# Reading a nanobody interface on a MarR-family regulator

An arginine stands out at this site: it lies on a strand, two residues from a phenylalanine, so a binder meets positive charge and an aromatic ring side by side. The target is a DNA-binding MarR family transcriptional regulator, or perhaps one domain of it. The binder is a nanobody, numbered sequentially along its chain. Every structure and every outcome here is computed, and none has been measured.

Target sequence: MTPLLERLGALVHQSVRDDAARHGLLPIHVLVLGYLARANRYSDLPIAIAEYFGITRGTVSQSLAVLEGKGLLVKEPDERHGRRIHLRMTRAGRAVLNDSWTQRIEQELTSLAPGAAALEESLHGVLVTLQRLNGRRPFGVCSQCAHFLREPRGARCGLTGEALATEQTLKICREWTAAAGEAA

Starting nanobody: QVQLQESGGGLVQPGGSLRLSCAASGRIFKKSAMSWFRQAPGKEREFVAVAYGNGRGTFYADSVQGRFTVSRDDAKNTVYLQMNSLKPEDTAVYYCAIVSPYYSGIGLFYWGQGTQVTVSA

In silico complex, binder last:
């Protein structure tokens, strides 16, 4: 099992590198943009990127400087916490994610039906196991979080007390907590 | 892999109704949010409605509030969008979307291929 995972990881990384090169970028830059497309406002922070990818704060800082310098994202201070910096992709940053190798491989994996669903389930089990063994923070979808609260006029996070825009409820959060009786 | 199959689109006169359906493959469907988005020509894809998982309710874009109803049948892994009082502004390709239960910490959306809704006199 382990040699297969190592070989697969190497080939996936090579594909990401080739995709990034078409945009004058490194693999980490494309991966960070992809992450920001899926991260909610509590997870669009440099520290969340470091936690998600298991890389240093210094590596994140260097990567963000490149992305900002190329106009692919902007840094925005948090209005309530002046030391916290939010990261927002620009239109140019979102365009980097179009026609990615990820999109192309998904089409090929669909052709593996009827076995594709079983493969995804097994890969998810591997992912969860590796996250546990490496002590990594579990990220999860906001609307599936124990702290997700519906209100007549929207949604609220029970942990922060803040109102949640609808698009934020469909994204991942670093503070995600499993609801009672649910697995991650 | 989650596979999404939309149906129910078509041509309708202003004031008419359509019911869209989207069937998803058998997965941990109950906890996933199931959503509808639409994209008009030359515009970015926009949110329409969501049916949250685990009985956590529904929510609508302001432009469709009171006219559209989203519902789900968890036994069939299907989300529906009942569209009433249709307007020419509702003309778009409608996509269903689900956050994959197998990608819990990644937040990857699965998208259908879309179904065309055209509202014209």
């Amino acid at each position: 099992m382990t040699p297969l995972l190592e070989r697969l990881g190497a080939l996936v990384h090579q594909s990401v590198r080739d995709d990034a090169a078409r945009h004058g970028l490194l693999p980490i830059h494309v991966l960070v943009l992809g992450y920001l497309a899926r991260a909610n406002r509590y997870s669009d922070l440099p520290i969340a990127i470091a936690e998600y990818f298991g890389i240093t704060r210094g590596t994140v800082s260097q990567s963000l400087a490149v992305l900002e310098g190329k106009g692919l994202l902007v840094k925005e201070p948090d209005e309530r916490h002046g030391r916290r910096i939010h990261l927002r992709m620009t239109r140019a940053g979102r365009a980097v994610l179009n026609d990615s190798w990820t999109q192309r491989i998904e089409q090929e994996l669909t052709s593996l039906a009827p076995g594709a669903a079983a493969l995804e389930e097994s890969l998810h089990g591997v992912l969860v196991t590796l996250q546990r063994l490496n002590g990594r923070r579990p990220f999860g979808v906001c609307s599936q979080c124990a702290h997700f609260l519906r209100e007549p006029r929207g949604a609220r996070c029970g942990l922060t007390g803040e109102a949640l825009a609808t698009e934020q409820t469909l994204k991942i959060c670093r503070e995600w907590t499993a609801a009672a009786g649910e697995a991650a | 892999q989650v596979q999404l199959q939309e149906s129910g689109g078509g041509l309708v006169q202003p004031g008419g109704s359509l019911r869209l359906s989207c069937a998803a493959s058998g997965r941990i469907f109950k906890k996933s949010a199931m959503s509808w988005f639409r994209q008009a020509p030359g515009k970015e894809r926009e949110f329409v409605a969501v049916a949250y998982g685990n009985g956590r309710g529904t929510f609508y874009a302001d432009s469709v509030q009171g006219r559209f109803t989203v519902s789900r049948d968890d036994a069939k892994n299907t989300v529906y969008l009942q569209m009433n009082s249709l307007k020419p502004e509702d003309t778009a390709v409608y996509y269903c979307a689900i956050v994959s239960p197998y990608y819990s910490g990644i937040g990857l959306f699965y998208w259908g291929q879309g179904t065309q809704v055209t509202v014209s006199a």

The arginine is Arg150 and the phenylalanine is Phe148. In the starting model, the binder's CDR2 lies over them, its CDR3 reaches Glu120, His124 and Phe139, and its framework Glu44 forms a salt bridge with target Arg91. Each variant below is made from the best design so far, which at first is the starting nanobody.

## CDR2 over the strand

What happens if R56G, S104T and I106G are made together? Arg56 packs on target Phe148, and its side chain hydrogen-bonds to the backbone of Ser143 and Cys145. CDR3 Ser104 bonds to the backbone of Ala184, while Ile106 packs on Leu127.

Result: The variant is predicted to bind worse, and the starting design stands. The model settles on no clear placement, so new contacts can't be read. One likely reason is that glycine has no side chain to replace what Arg56 and Ile106 supplied.

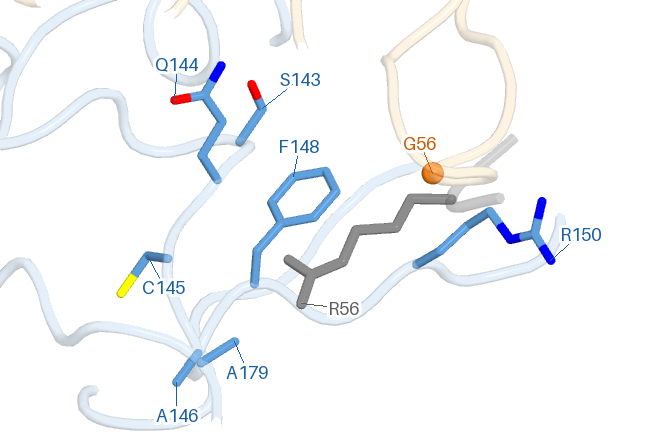
The R56G swap, old side chain in gray and new residue in orange, near target Ser143, Phe148 and Arg150 in blue. These views use one predicted model apiece and draw its polar contacts as dashes; the discussion ignores those that don't recur across predictions.

Can CDR2 Tyr52 become glutamine? This variant combines Y52Q with S32N and G105M. Tyr52 packs on target Ser143, Phe148, Arg150 and Thr169, and also hydrogen-bonds to Thr169. Ser32 sits lightly near Gln144, and Gly105 pairs backbone to backbone with Phe139.

Result: Predicted affinity decreases sharply, so none of the swaps is kept. The new pose is too uncertain to interpret. Losing the aromatic ring beside Phe148 may contribute, but the three swaps can't be separated.

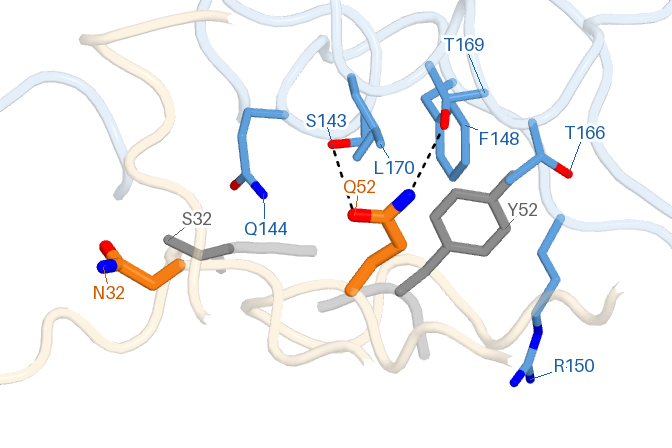
Y52Q and S32N beside target Ser143, Gln144, Phe148 and Thr169.

Would an aromatic residue serve at position 56? R56Y is joined by P101N and G105Y. Arg56 has the contacts described above, Pro101 only grazes target His124, and Gly105 keeps its backbone pairing with Phe139.

Result: This combination is expected to hurt binding, and the best design so far is unchanged. No dependable pose emerges. Tyrosine lacks arginine's positive charge, and side chains larger than glycine may crowd position 105; either could matter.

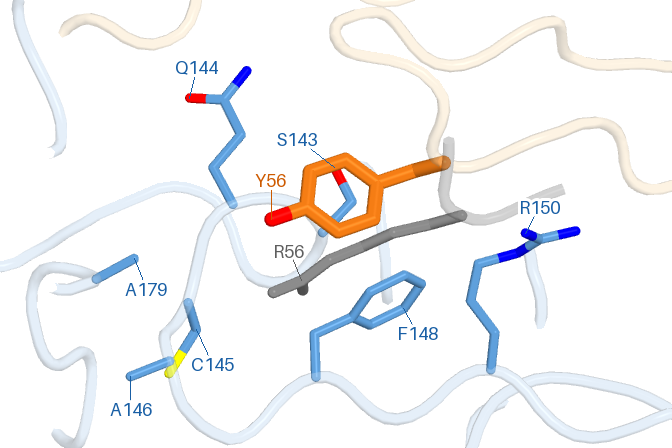
R56Y near target Ser143, Cys145, Phe148 and Arg150.

What if Tyr52 keeps some greasy bulk but loses its ring? Y52I is made with S104D and G105S. The old residues pack on the strand, bond to the backbone of target Ala184, and pair with the backbone of Phe139, respectively.

Result: The variant is predicted to bind worse and is set aside. Its interface is not modelled with confidence. Isoleucine can pack, but it has neither the ring nor the hydroxyl of tyrosine, a plausible part of the loss.

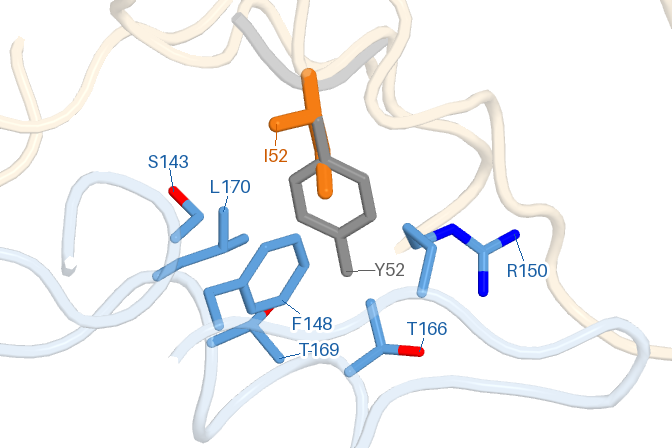
Y52I laid onto the earlier design's pose, with target Ser143, Phe148, Arg150 and Thr169.

## The later part of CDR3

How does CDR3 take P101S, L108Y and F109W? Pro101 lies close to target His124, Leu108 close to Arg38, and Phe109 packs on Leu170.

Result: Predicted affinity is essentially unchanged, and the starting design remains the reference. Ser101 now sits near Gln144 and Tyr108 near Glu106, both lightly, while Trp109 still packs on Leu170. Exchanging one aromatic ring for another probably preserves that contact.

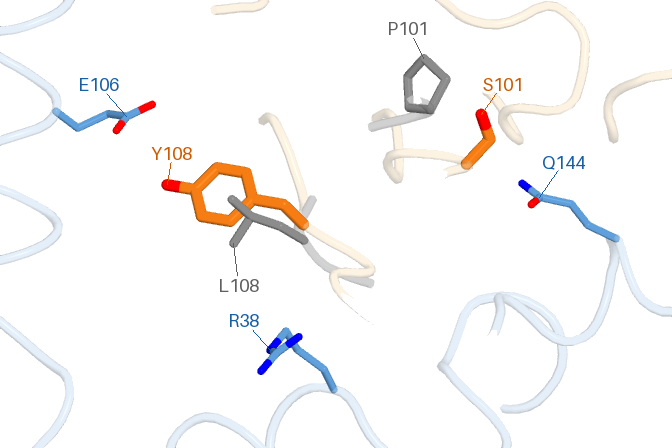
P101S and L108Y near target Arg38, Glu106 and Gln144.

Is there room for a large side chain at position 107? G107Y comes with L108M. Gly107 lies near target Arg38, Val141 and Ile172, and Leu108 near Arg38, all light contacts.

Result: The pair is expected to reduce affinity, so neither swap carries forward. The model gives no reliable placement. Tyrosine is far bulkier than glycine and may not fit, though L108M could share the blame.

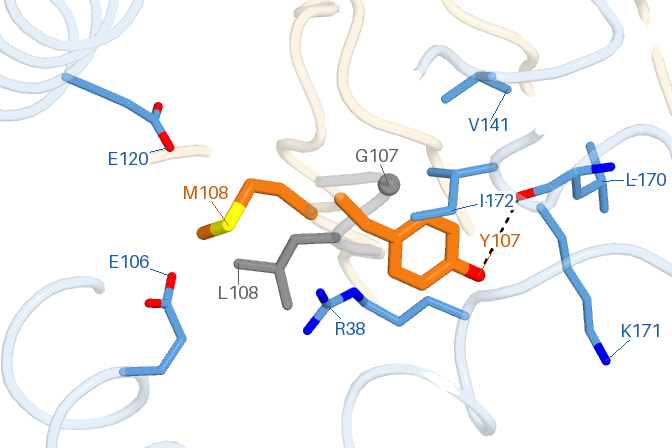
G107Y and L108M near target Arg38, Val141 and Ile172.

## Arg56, Phe59 and Tyr102

Does position 56 need arginine itself, or just a long, positive side chain? R56K is paired with Y102F. Arg56 holds the strand as before; Tyr102 packs on target Glu120, Glu121 and His124 and has a backbone hydrogen bond to His124.

Result: Predicted affinity barely moves, and the design is not adopted. Lys56 keeps the packing on Phe148 and the backbone bond to Arg150, but loses its side-chain bonds. Phe102 keeps its packing without the backbone bond. Elsewhere, binder Tyr103 gains packing on Trp176 as Asn54 loses its bond to Glu182. Lysine's similar length and charge may explain the tolerance.

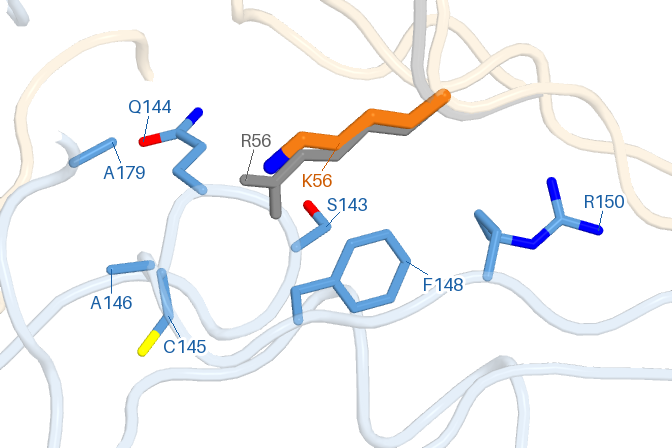
R56K near target Ser143, Cys145, Phe148 and Arg150.

What does a negative charge do at the edge of CDR2? F59D is made with Y102F and L108Y. Phe59 packs on target Gly154 and Thr166, Tyr102 on the Glu120 helix, and Leu108 lies near Arg38.

Result: Predicted affinity increases by a large margin, and all three swaps enter the best design so far. Asp59 forms a salt bridge with Arg150 and bonds to the backbone of Gly154. Tyr108 packs on Glu106, and framework Glu44 adds a salt bridge with Arg94. Opposite charges offer a likely reason. No variant isolates F59D, though the other two swaps each appeared earlier in combinations with little net effect.

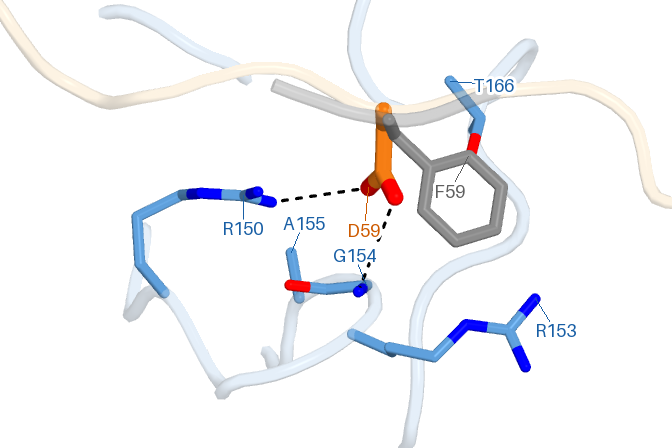
F59D near target Arg150, Arg153, Gly154 and Thr166.

## Val99 and Ser104

Can CDR3 use more greasy bulk? V99I and S104I are added together. Val99 packs on target Val141; Ser104 lies lightly near His124, Phe139, Gly140 and Trp176.

Result: The variant is predicted to bind better, and both swaps are kept. Ile99 still packs on Val141. Ile104 now packs on Val128, Pro138, Trp176 and Ala184, with a backbone bond to His124. Greater nonpolar contact probably helps, even though Gln1 loses its bond to Glu106 and Arg27 its salt bridge with Glu121.

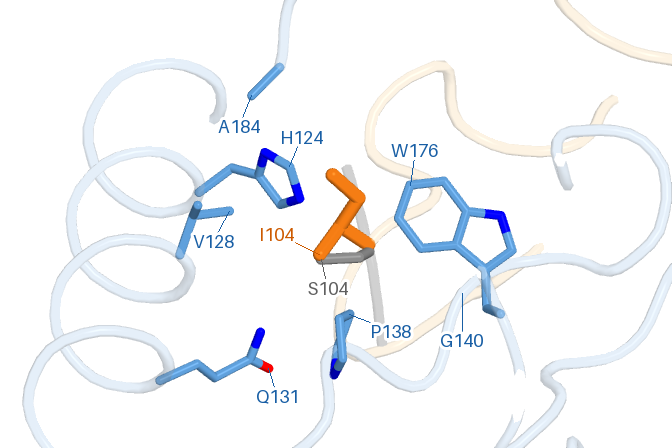
S104I near target His124, Val128, Pro138, Trp176 and Ala184.

## The strand again

What if the charge moves from position 56 to position 52? Y52R and R56L are joined by G26L. Tyr52 and Arg56 still cover Phe148 and Arg150, and CDR1 Gly26 lies near target Ala117.

Result: A large drop in predicted affinity follows, and the best design so far is retained. The pose is unresolved. Placing arginine at 52, close to the target's own Arg150, may cause repulsion, but the other swaps could also contribute.

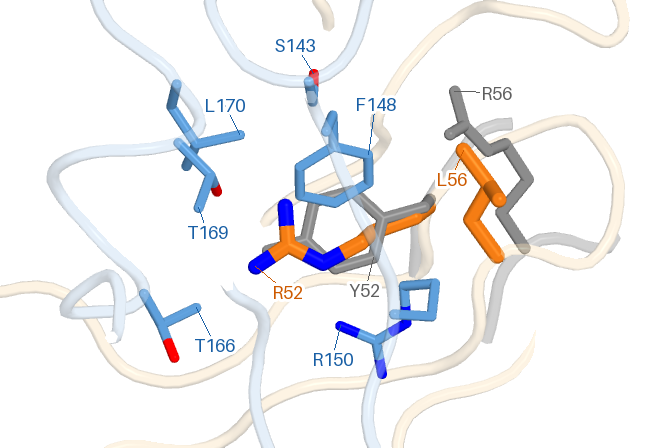
Y52R and R56L laid onto the earlier design's pose, with target Ser143, Phe148, Arg150 and Thr169.

## Ser35 and CDR3

How do S35K and I104V behave together? CDR1 Ser35 sits lightly near target Leu170, and Ile104 has the packing just described.

Result: The pair is predicted to bind far worse and is dropped. The whole pose shifts: Lys35 stays near Leu170, Val104 only brushes Ile172, and Glu44 loses its salt bridges with Arg91 and Arg94. Arg27 regains its salt bridge with Glu121, evidently without compensating. A charge beside greasy Leu170 is one plausible problem.

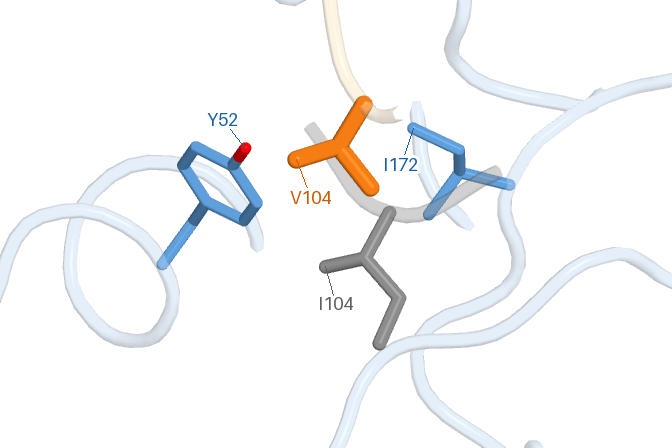
I104V near target Tyr52 and Ile172, with the old binder laid onto the new pose.

Is a negative charge any easier at position 35? S35E is made with G57T and I99L. Ser35 neighbors Leu170, CDR2 Gly57 lies near target Arg150, and Ile99 packs on Val141.

Result: This variant is expected to hurt binding badly, so the best design so far stays. No trustworthy contacts are modelled. Glutamate, like lysine, would put charge near Leu170, which may be unfavorable.

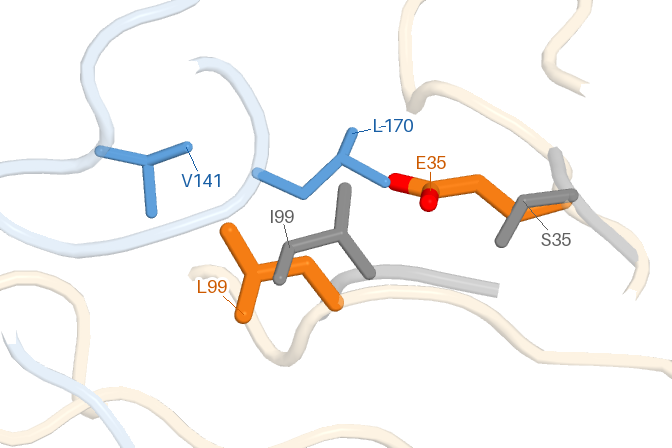
I99L and S35E laid onto the earlier design's pose, near target Val141 and Leu170.

Does a shorter acid fare differently? S35D is paired with G105D. Gly105 now has backbone bonds to target Tyr52, Pro138 and Phe139.

Result: Predicted affinity again falls steeply, and neither swap is kept. The pose can't be read with confidence. Aspartate is shorter than glutamate but still charged, and position 105 also gains a charge; the two effects can't be separated.

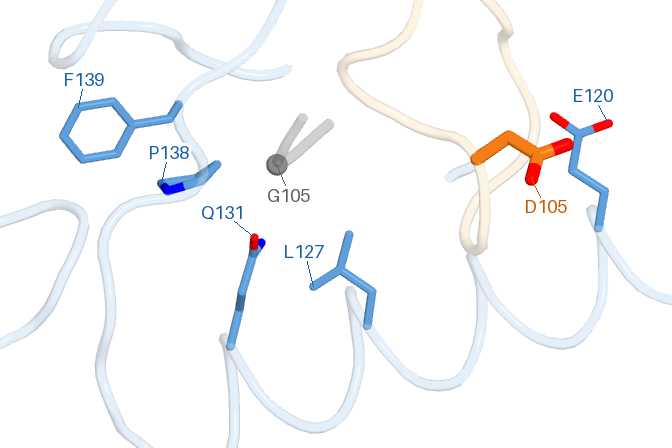
G105D laid onto the earlier design's pose, near target Glu120, Pro138 and Phe139.

## Tyr110 and CDR1

Can CDR3 Tyr110 give up its hydroxyl? Y110M is combined with G26S. Tyr110 hydrogen-bonds to target Glu120, and Gly26 sits near Ala117.

Result: The variant is predicted to bind much worse and is rejected. Met110 merely approaches target Thr110, and the pose shifts. Glu44 loses its salt bridge with Arg94, and Ile99 its packing on Val141. Methionine's side chain can't replace tyrosine's hydrogen bond to Glu120, a probable contributor.

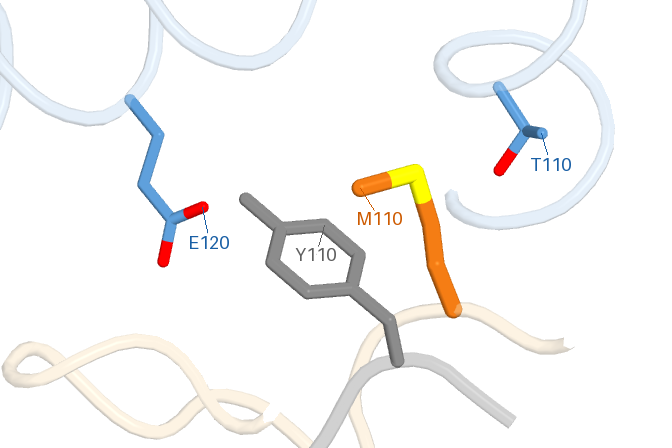
Y110M near target Thr110 and Glu120.

What do F29S and A33P do in CDR1? Phe29 has no steady target contact, while Ala33 lies lightly near Leu170.

Result: The pair is expected to enhance affinity, and both swaps are kept. Pro33 packs on Gln144 and Leu170, Gln1 gains a backbone bond to Glu120, and Arg27 regains its salt bridge with Glu121. Proline's larger nonpolar surface may help; Ser29 still touches nothing steadily, so its share is unclear.

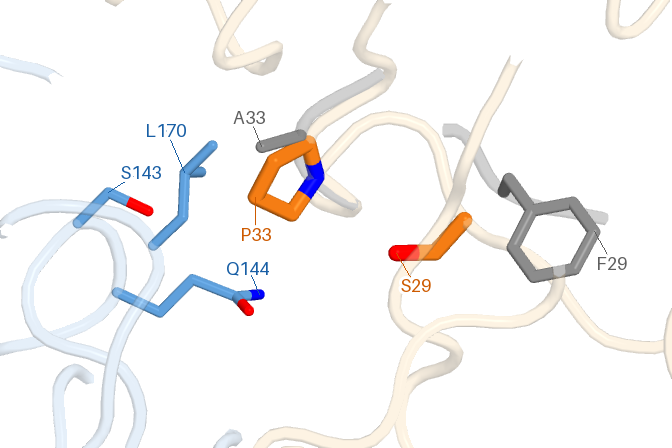
A33P and F29S near target Ser143, Gln144 and Leu170.

## What this target wants from a binder

The last variant is the overall best, predicted to bind far better than the starting nanobody. It carries F29S, A33P, F59D, V99I, Y102F, S104I and L108Y.

Final design: QVQLQESGGGLVQPGGSLRLSCAASGRISKKSPMSWFRQAPGKEREFVAVAYGNGRGTDYADSVQGRFTVSRDDAKNTVYLQMNSLKPEDTAVYYCAIISPFYIGIGYFYWGQGTQVTVSA

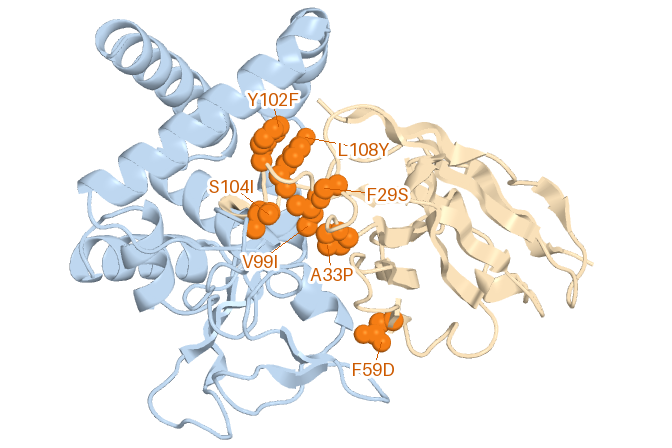
The whole final complex, target in pale blue and binder in pale orange, with side chains that differ from the start as orange spheres.

On the strand, the predictions favor tyrosine at binder position 52 and a long, positive side chain at 56. Glutamine, isoleucine and arginine at 52, and glycine, tyrosine and leucine at 56, appear only in losing combinations. Aspartate at 59 suits Arg150, and Glu44, never changed, faces Arg91 and Arg94.

In CDR3, isoleucine at 99 and 104 suits the nonpolar surface around Val141 and Trp176. An aromatic residue works at 102, and Tyr110 is best kept for Glu120. Glycine seems safest at 105 and 107. In CDR1, proline at 33 fits beside Leu170.

Above all, avoid charge at position 35: lysine, glutamate and aspartate all accompany large predicted losses. Most swaps were tested in company, so these lessons describe what the predictions favor, not the proven effect of any single residue.